# Redesigning a minibinder against RuvC

The starting design was a 65-residue minibinder that laid a helix and a beta sheet against RuvC, an alphaproteobacterial nuclease that resolves Holliday junctions.

Target sequence: MRVLGIDPGLERTGWGIIDHQGSRLTFIAAGVIKSKSTETMAVRLCRIDAELTKVIEAYKPDTAAIEETFVNTNSASSLKLGQARGVAILSPARFGLEVAEYAANTVKKSVVGAGHAAKDQVGMMIKVLLPTSGELEADAADALAVAICHAHHYKPHKI

Starting binder: NNKKFKALAEYTQKNAKDIDSTEVKRIKKGNYLIYIIYLDFKTKPDKILTLEFDKDGNLKKLEIR

This is the structural model for those sequences.
């Protein structure tokens, strides 16, 4: 089973691809989609969609997972994050992928056993679980953590 | 705690090019999370990592065999 994990953000969107077969976890690819605040919202959202589309076409994941983002106010930054997250859900959905959502604490608990563990512990654990990943930007590591979380929670229903 | 964890992450990163594959067994035992990680190397003997996390995410046990 090939899993796409996404850590959405307008300026930086992390993505990660793993294979999960029985007990075997394999790193496939990861990256970060970047945009500038000097670009229009439409250009930035189109870039997220275009780059996620390239990833999905290149790696052909079977399922996708996205970190659920906490939004506590209707601030401008919270709204922008919601727009980026919307595209990050839409892109894999347009390919017919099942898209699951996981809270940040669920992702952390799945990877290091506690939802309130130090954030740097998750990144270090990614290097342990996916040793062939090499050096990773933080957003890419976070996206791989989402993918691993989904692999641990995802159970195809009985035929 | 973090010192052991950092050393482990450095170990896997230093050996990444020689690692052929990994297998991960994840065991939840009450409030504890146990990882058993099998590192298959291309040029040297394989290694088994055992990590035990408590309910607060603290690494309580680290074993390399």
């Amino acid at each position: 089973m090939r899993v796409l994990g996404i850590d959405p953000g307008l300026e930086r969107t992390g993505w990660g691809i793993i294979d999960h077969q029985g007990s075997r976890l394999t790193f496939i690819a990861a990256g970060v989609i970047k945009s500038k605040s000097t670009e229009t919202m439409a250009v930035r959202l189109c870039r997220i969609d275009a780059e996620l589309t390239k990833v999905i076409e290149a790696y052909k994941p079977d399922t996708a997972a996205i970190e659920e983002t906490f939004v506590n106010t209707n601030s401008a930054s919270s709204l922008k994050l919601g727009q980026a997250r919307g595209v990050a859900i839409l892109s894999p959905a347009r390919f017919g992928l099942e898209v699951a959502e996981y809270a940040a604490n669920t992702v952390k608990k799945s990877v290091v056993g506690a939802g309130h563990a130090a954030k740097d512990q998750v990144g270090m654990m990614i290097k342990v679980l996916l040793p062939t990943s090499g050096e990773l930007e933080a957003d890419a590591a976070d996206a791989l953590a989402v993918a691993i979380c989904h692999a641990h929670h995802y159970k195809p229903h009985k035929i | 705690n973090n010192k052991k964890f950092k050393a482990l992450a450095e170990y896997t990163q230093k050996n990444a090019k020689d690692i052929d594959s990994t297998e991960v067994k994840r065991i939840k035992k009450g409030n504890y999370l146990i990882y058993i990680i099998y590192l298959d190397f291309k040029t040297k003997p394989d290694k088994i990592l055992t990590l035990e996390f408590d309910k607060d995410g603290n690494l309580k046990k680290l074993e390399i065999r």

The binder's helix lay along target M124, K127 and V128, and its first strand paired with the target backbone at S23 and L25. Its sheet covered target V111, V112, M125 and L129. All structures and changes in binding here were computed, not measured. Mutations are always in the binder, and each design was compared with the template, the best design up to that point.

1. E23L and Y35D changed two strand residues. E23 had rested against target R24, while Y35 touched target V111, M125 and L129 and hydrogen-bonded to the S110 and V111 backbone. The pair was predicted to destabilize the complex and was dropped. No reliable binding arrangement emerged, perhaps because aspartate put a charge into a greasy patch.

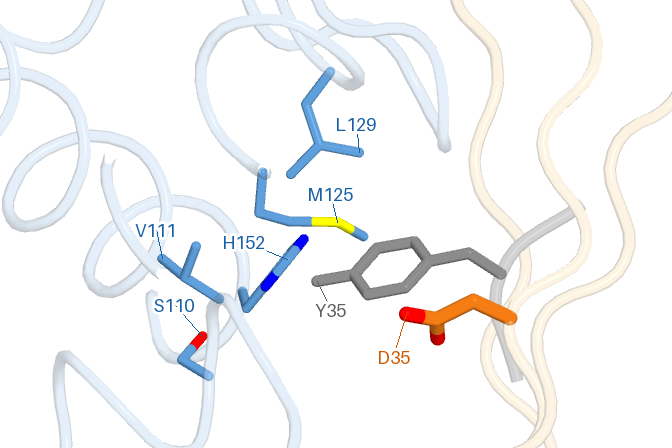
Y35D beside target S110, V111, M125 and L129, with the old side chain gray, the new one orange and target residues blue. Here and below, any dashes link polar atoms that lie close in one sampled model; the text follows the consensus of the predictions, so the two can differ.

2. Q13N shortened a helix residue touching target K127 and G134, and E23M replaced the glutamate beside target R24. Predicted stability hardly moved, so the template stayed. Both new residues only grazed the target, suggesting that the lost contacts had contributed little.

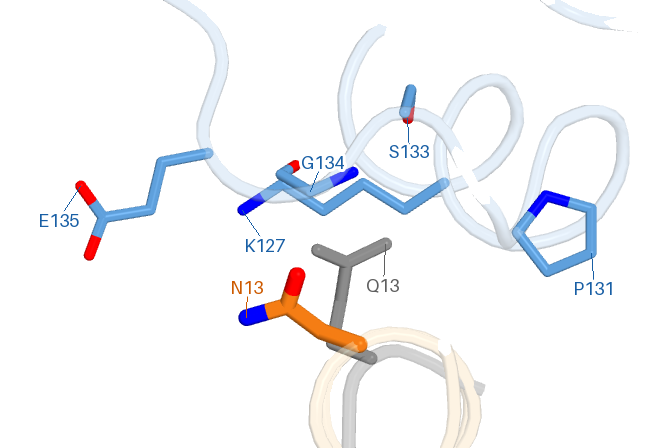
Q13N near target K127, G134 and E135.

3. S21E and T22V altered the first strand, where S21 hydrogen-bonded to target R24, and T22 bonded to the target's L25 backbone and touched P131. This design was expected to be a stronger binder and became the template. E21 formed a salt bridge with R24, while V22 paired backbones with L25 and still met P131. Charge pairing and a nonpolar, strand-friendly valine could both have helped.

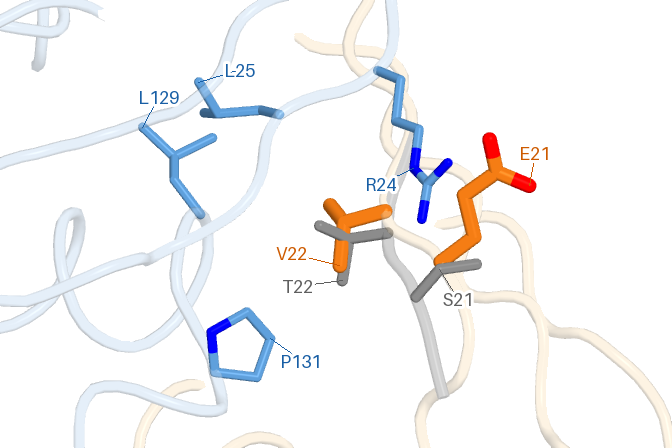
S21E and T22V with target R24, L25 and P131.

4. K44R changed a loop residue that made no lasting contact with the target. Binding was predicted to be about the same, and the mutation was not kept. The arginine likewise stayed clear of the interface.

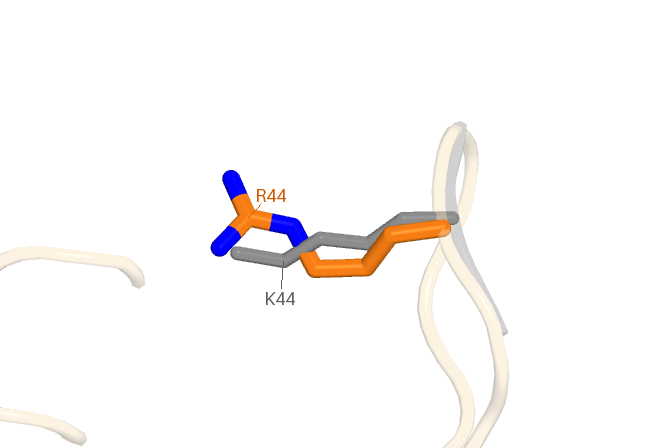
K44R, with no target residue close enough to draw.

5. N2H replaced a residue brushing target Q121 and M124, and E23Y replaced one now hydrogen-bonded to target S23. Together they were predicted to stabilize the complex, and both were kept. H2 settled against M124, Y23 lay across target S23 and R24, and binder R26 gained a hydrogen bond to target H152. The two rings probably covered more surface at the interface's edges.

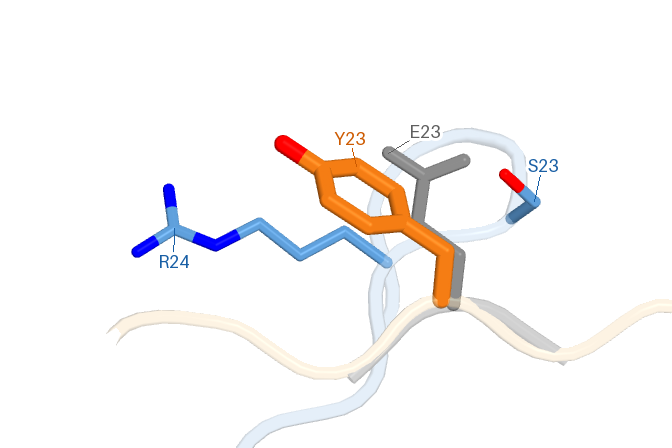
E23Y beside target S23 and R24.

6. L33A and I37L changed the second strand, where L33 touched target V112 and G113, and I37 touched target L129. A much weaker binder was expected, and the template stood. L37 reached target V128 and L129, but A33 scarcely met G113, and binder R26 lost its hold on target S110. Shortening residue 33 may have left a gap.

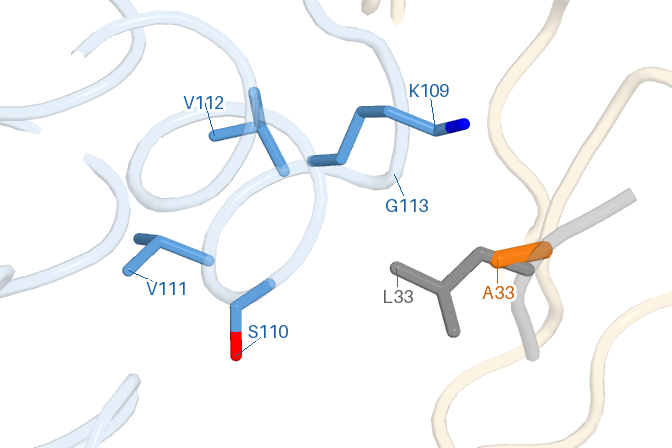
L33A near target S110, V112 and G113.

7. L33I revisited the leucine over target V112 and G113, alongside L49F at a residue skimming target V128. These were predicted to destabilize the complex and were discarded. I33 retained only G113, F49 made no steady contact, and binder R26 and Y35 each lost an interaction. Isoleucine's branch near the backbone may have fitted poorly, though the phenylalanine could also have been responsible.

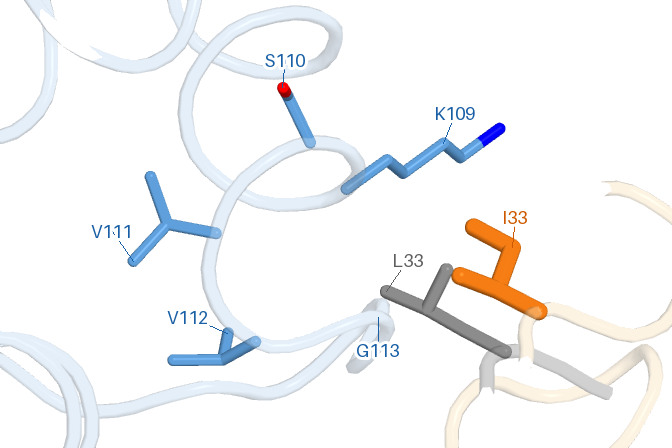
L33I near target V112 and G113.

8. L8A trimmed a leucine resting on target V128, while L33Q made the residue over target V112 and G113 polar. The expected binding strength was essentially unchanged, and neither was kept. A8 nearly lost V128, but Q33 hydrogen-bonded to the target's K109 backbone. Position 33 may need reach more than greasiness, since glutamine resembles leucine in length and in not branching near the backbone.

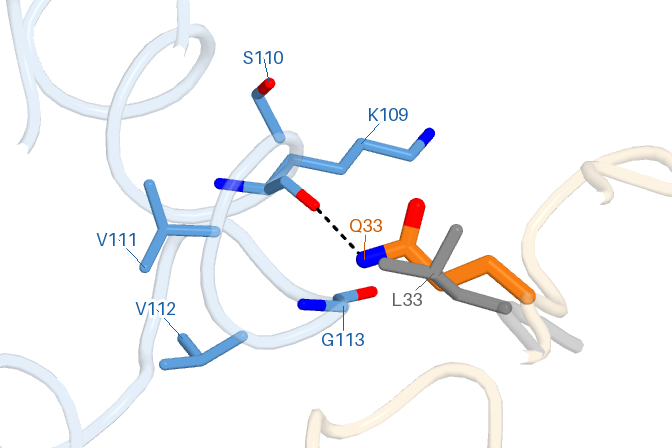
L33Q with target K109, V112 and G113.

9. F5L alone replaced the helix phenylalanine lying against target Q121, M124 and M125. It was predicted to stabilize the complex and entered the template. L5 touched only M124 in this model, while binder H2 picked up Q121. The contacts do not readily explain the gain, though a smaller hydrophobic residue might have let the helix sit more comfortably.

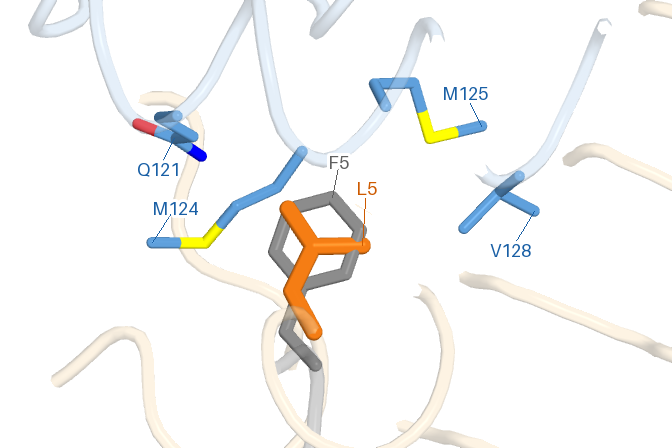
F5L beside target Q121, M124 and M125.

10. H2F changed the histidine against target Q121, and I19K changed the loop isoleucine against target P131. The result was expected to be a weaker binder and was set aside. F2 spread over target D120, Q121 and M124, but K19 left P131, and binder Q13 lost its bond to the target's K127 backbone. Losing the nonpolar cover on the proline may have outweighed any benefit from F2.

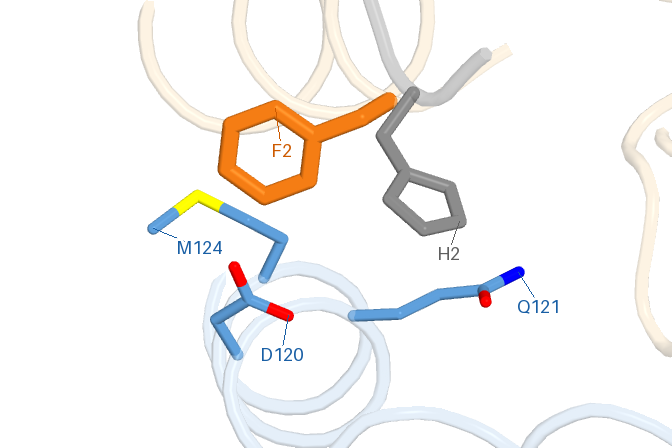
H2F with target D120, Q121 and M124.

11. I19L again changed the residue on target P131, and V24I enlarged one that paired with the target's S23 backbone and touched L25 and L129. The pair was predicted to destabilize the complex greatly, so the template remained. Both kept their contacts, but binder V22 lost its backbone bond to target L25. These subtle changes in shape may have disturbed the strand pairing.

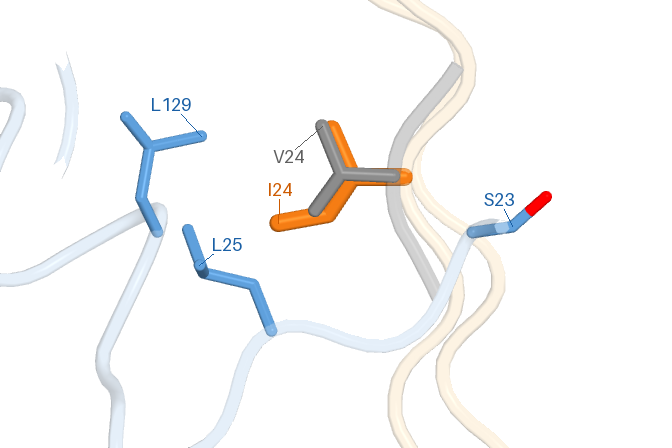
V24I with target S23, L25 and L129.

12. A9S changed an alanine touching target M124 and K127, and K28W replaced a lysine close to the similarly charged target K109. A stronger binder was expected, and both mutations joined the template. S9 kept only M124, W28 lay against target K109 and G113, and binder D56 gained a hydrogen bond to target H116. Trading repulsion for a broad aromatic contact was the likely benefit.

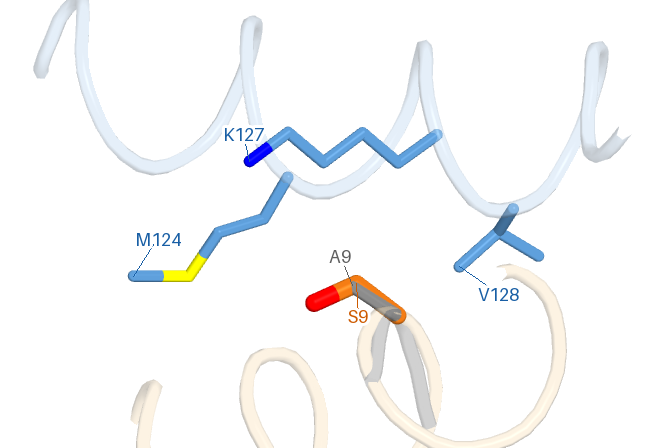
A9S beside target M124 and K127.

13. S9A reverted the serine against target M124, while I27Y changed a residue with no stable target contact. Predicted stability stayed level, and the template was retained. A9 regained target K127, and Y27 remained uninvolved. This suggested that the previous gain had come mainly from W28.

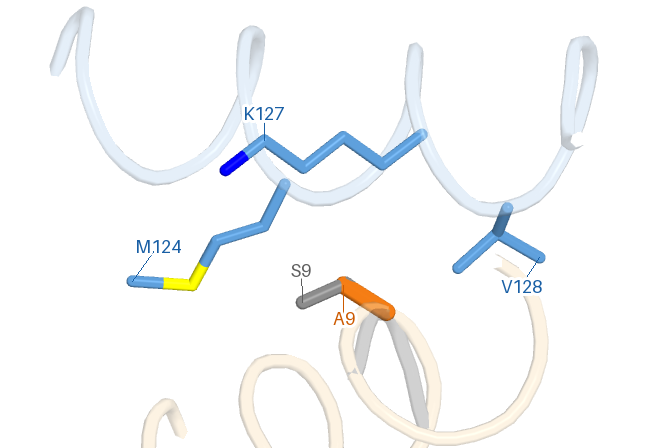
S9A beside target M124 and K127.

14. L5S and K6I changed the helix, where L5 by now touched target Q121, M124 and M125, and K6 touched M124. They were predicted to destabilize the complex and were not adopted. I6 held on to M124, but S5 made only glancing contacts. Serine was probably too small and polar to cover the methionines as leucine or phenylalanine had.

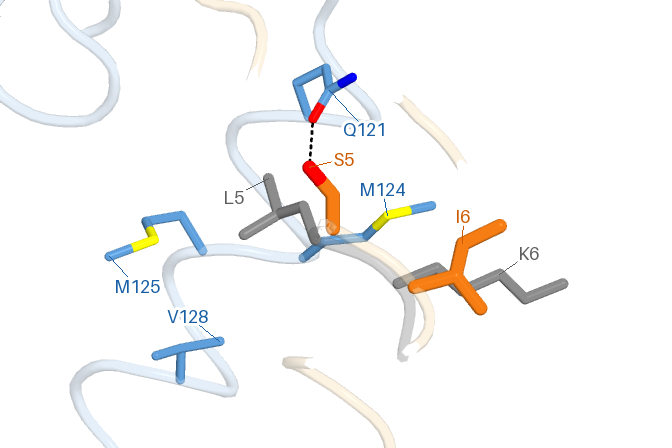
L5S and K6I with target Q121, M124 and M125.

15. V22L enlarged the residue paired with target L25 and touching P131, and K25H replaced one grazing target S23. This was expected to be an equally strong binder, leaving the template in place. Both residues kept their contacts, so position 22 apparently had room for either nonpolar side chain.

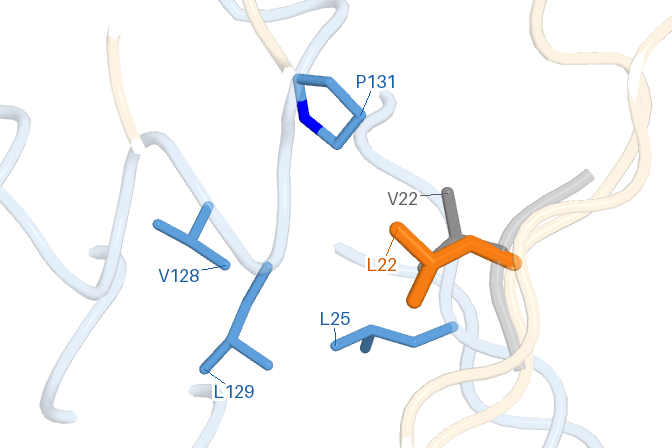
V22L with target L25 and P131.

16. R26T and W28S shortened two strand residues. R26 had hydrogen-bonded to target H152 and the S110 backbone, and W28 had covered target K109 and G113. The design was expected to be a far weaker binder and was dropped. T26 only brushed H152, S28 lost contact, and binder D56 let go of target H116. Both replacements seemed too short to bridge to the target.

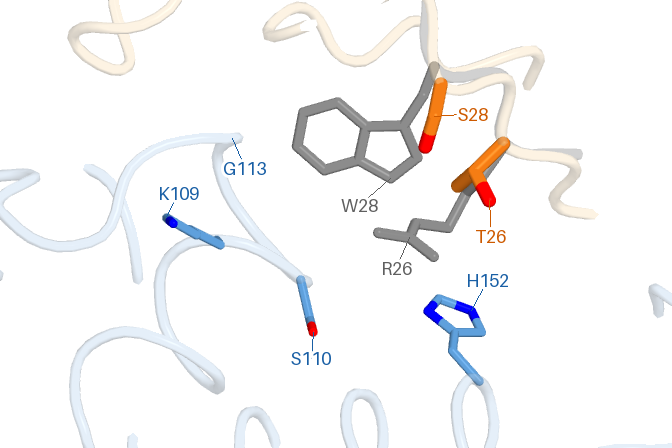
R26T and W28S with target K109, S110, G113 and H152.

17. R26K changed the arginine bonded to target S110 and H152, and D56E lengthened the aspartate bonded to target H116. Little change in stability was predicted, and neither was carried forward. E56 lost its hydrogen bond, but K26 bonded to S110 and still touched H152. A long, positively charged donor seemed sufficient at position 26.

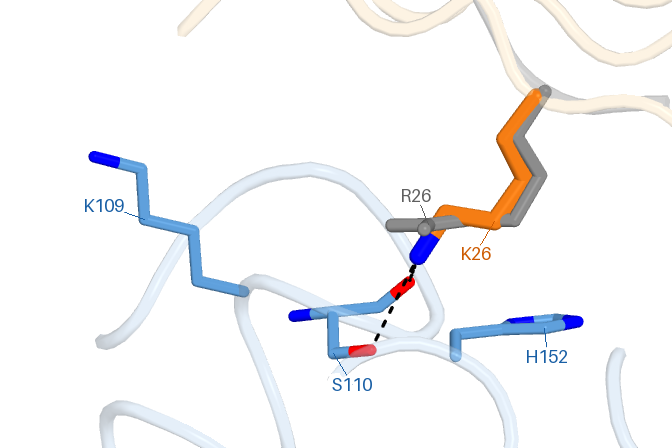
R26K with target K109, S110 and H152.

The best design overall was design 12, carrying N2H, F5L, A9S, S21E, T22V, E23Y and K28W. It was expected to be a much stronger binder than the start, and its interface was modelled with confidence.

Final binder: NHKKLKALSEYTQKNAKDIDEVYVKRIWKGNYLIYIIYLDFKTKPDKILTLEFDKDGNLKKLEIR

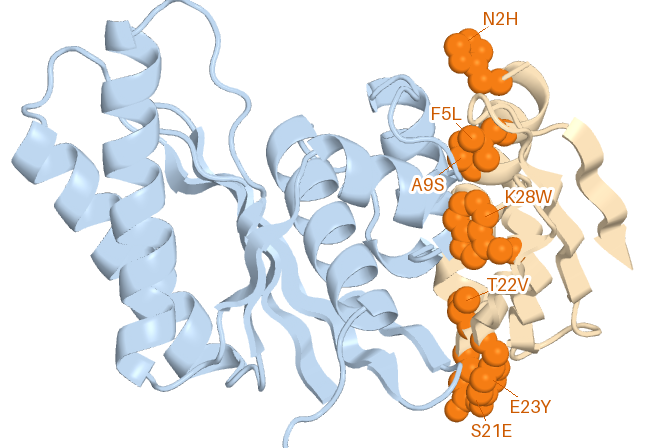
The final complex, with the target pale blue, the binder pale orange and side chains that differ from the start as orange spheres.

For this target, the predictions favored a hydrophobic center over its M124, M125 and L129, supplied by binder L5, V24, Y35, L51 and F53. Leucine beat phenylalanine at position 5, the only gain isolated to one mutation. They also favored intact backbone pairing through binder positions 22 and 24, with I19 and a nonpolar residue at 22 against target P131.

Around that center, the favored designs had glutamate at binder position 21 for target R24, tyrosine at 23 beside it, and arginine or lysine at 26 for target S110 and H152. Tryptophan at 28 and leucine or glutamine at 33 suited the surface around target K109 and G113. Although these were tested in pairs, the predictions argued against short side chains at binder positions 5, 26, 28 and 33, aspartate at 35, lysine at 19 or 28, and reshaping the residues at 19 and 24.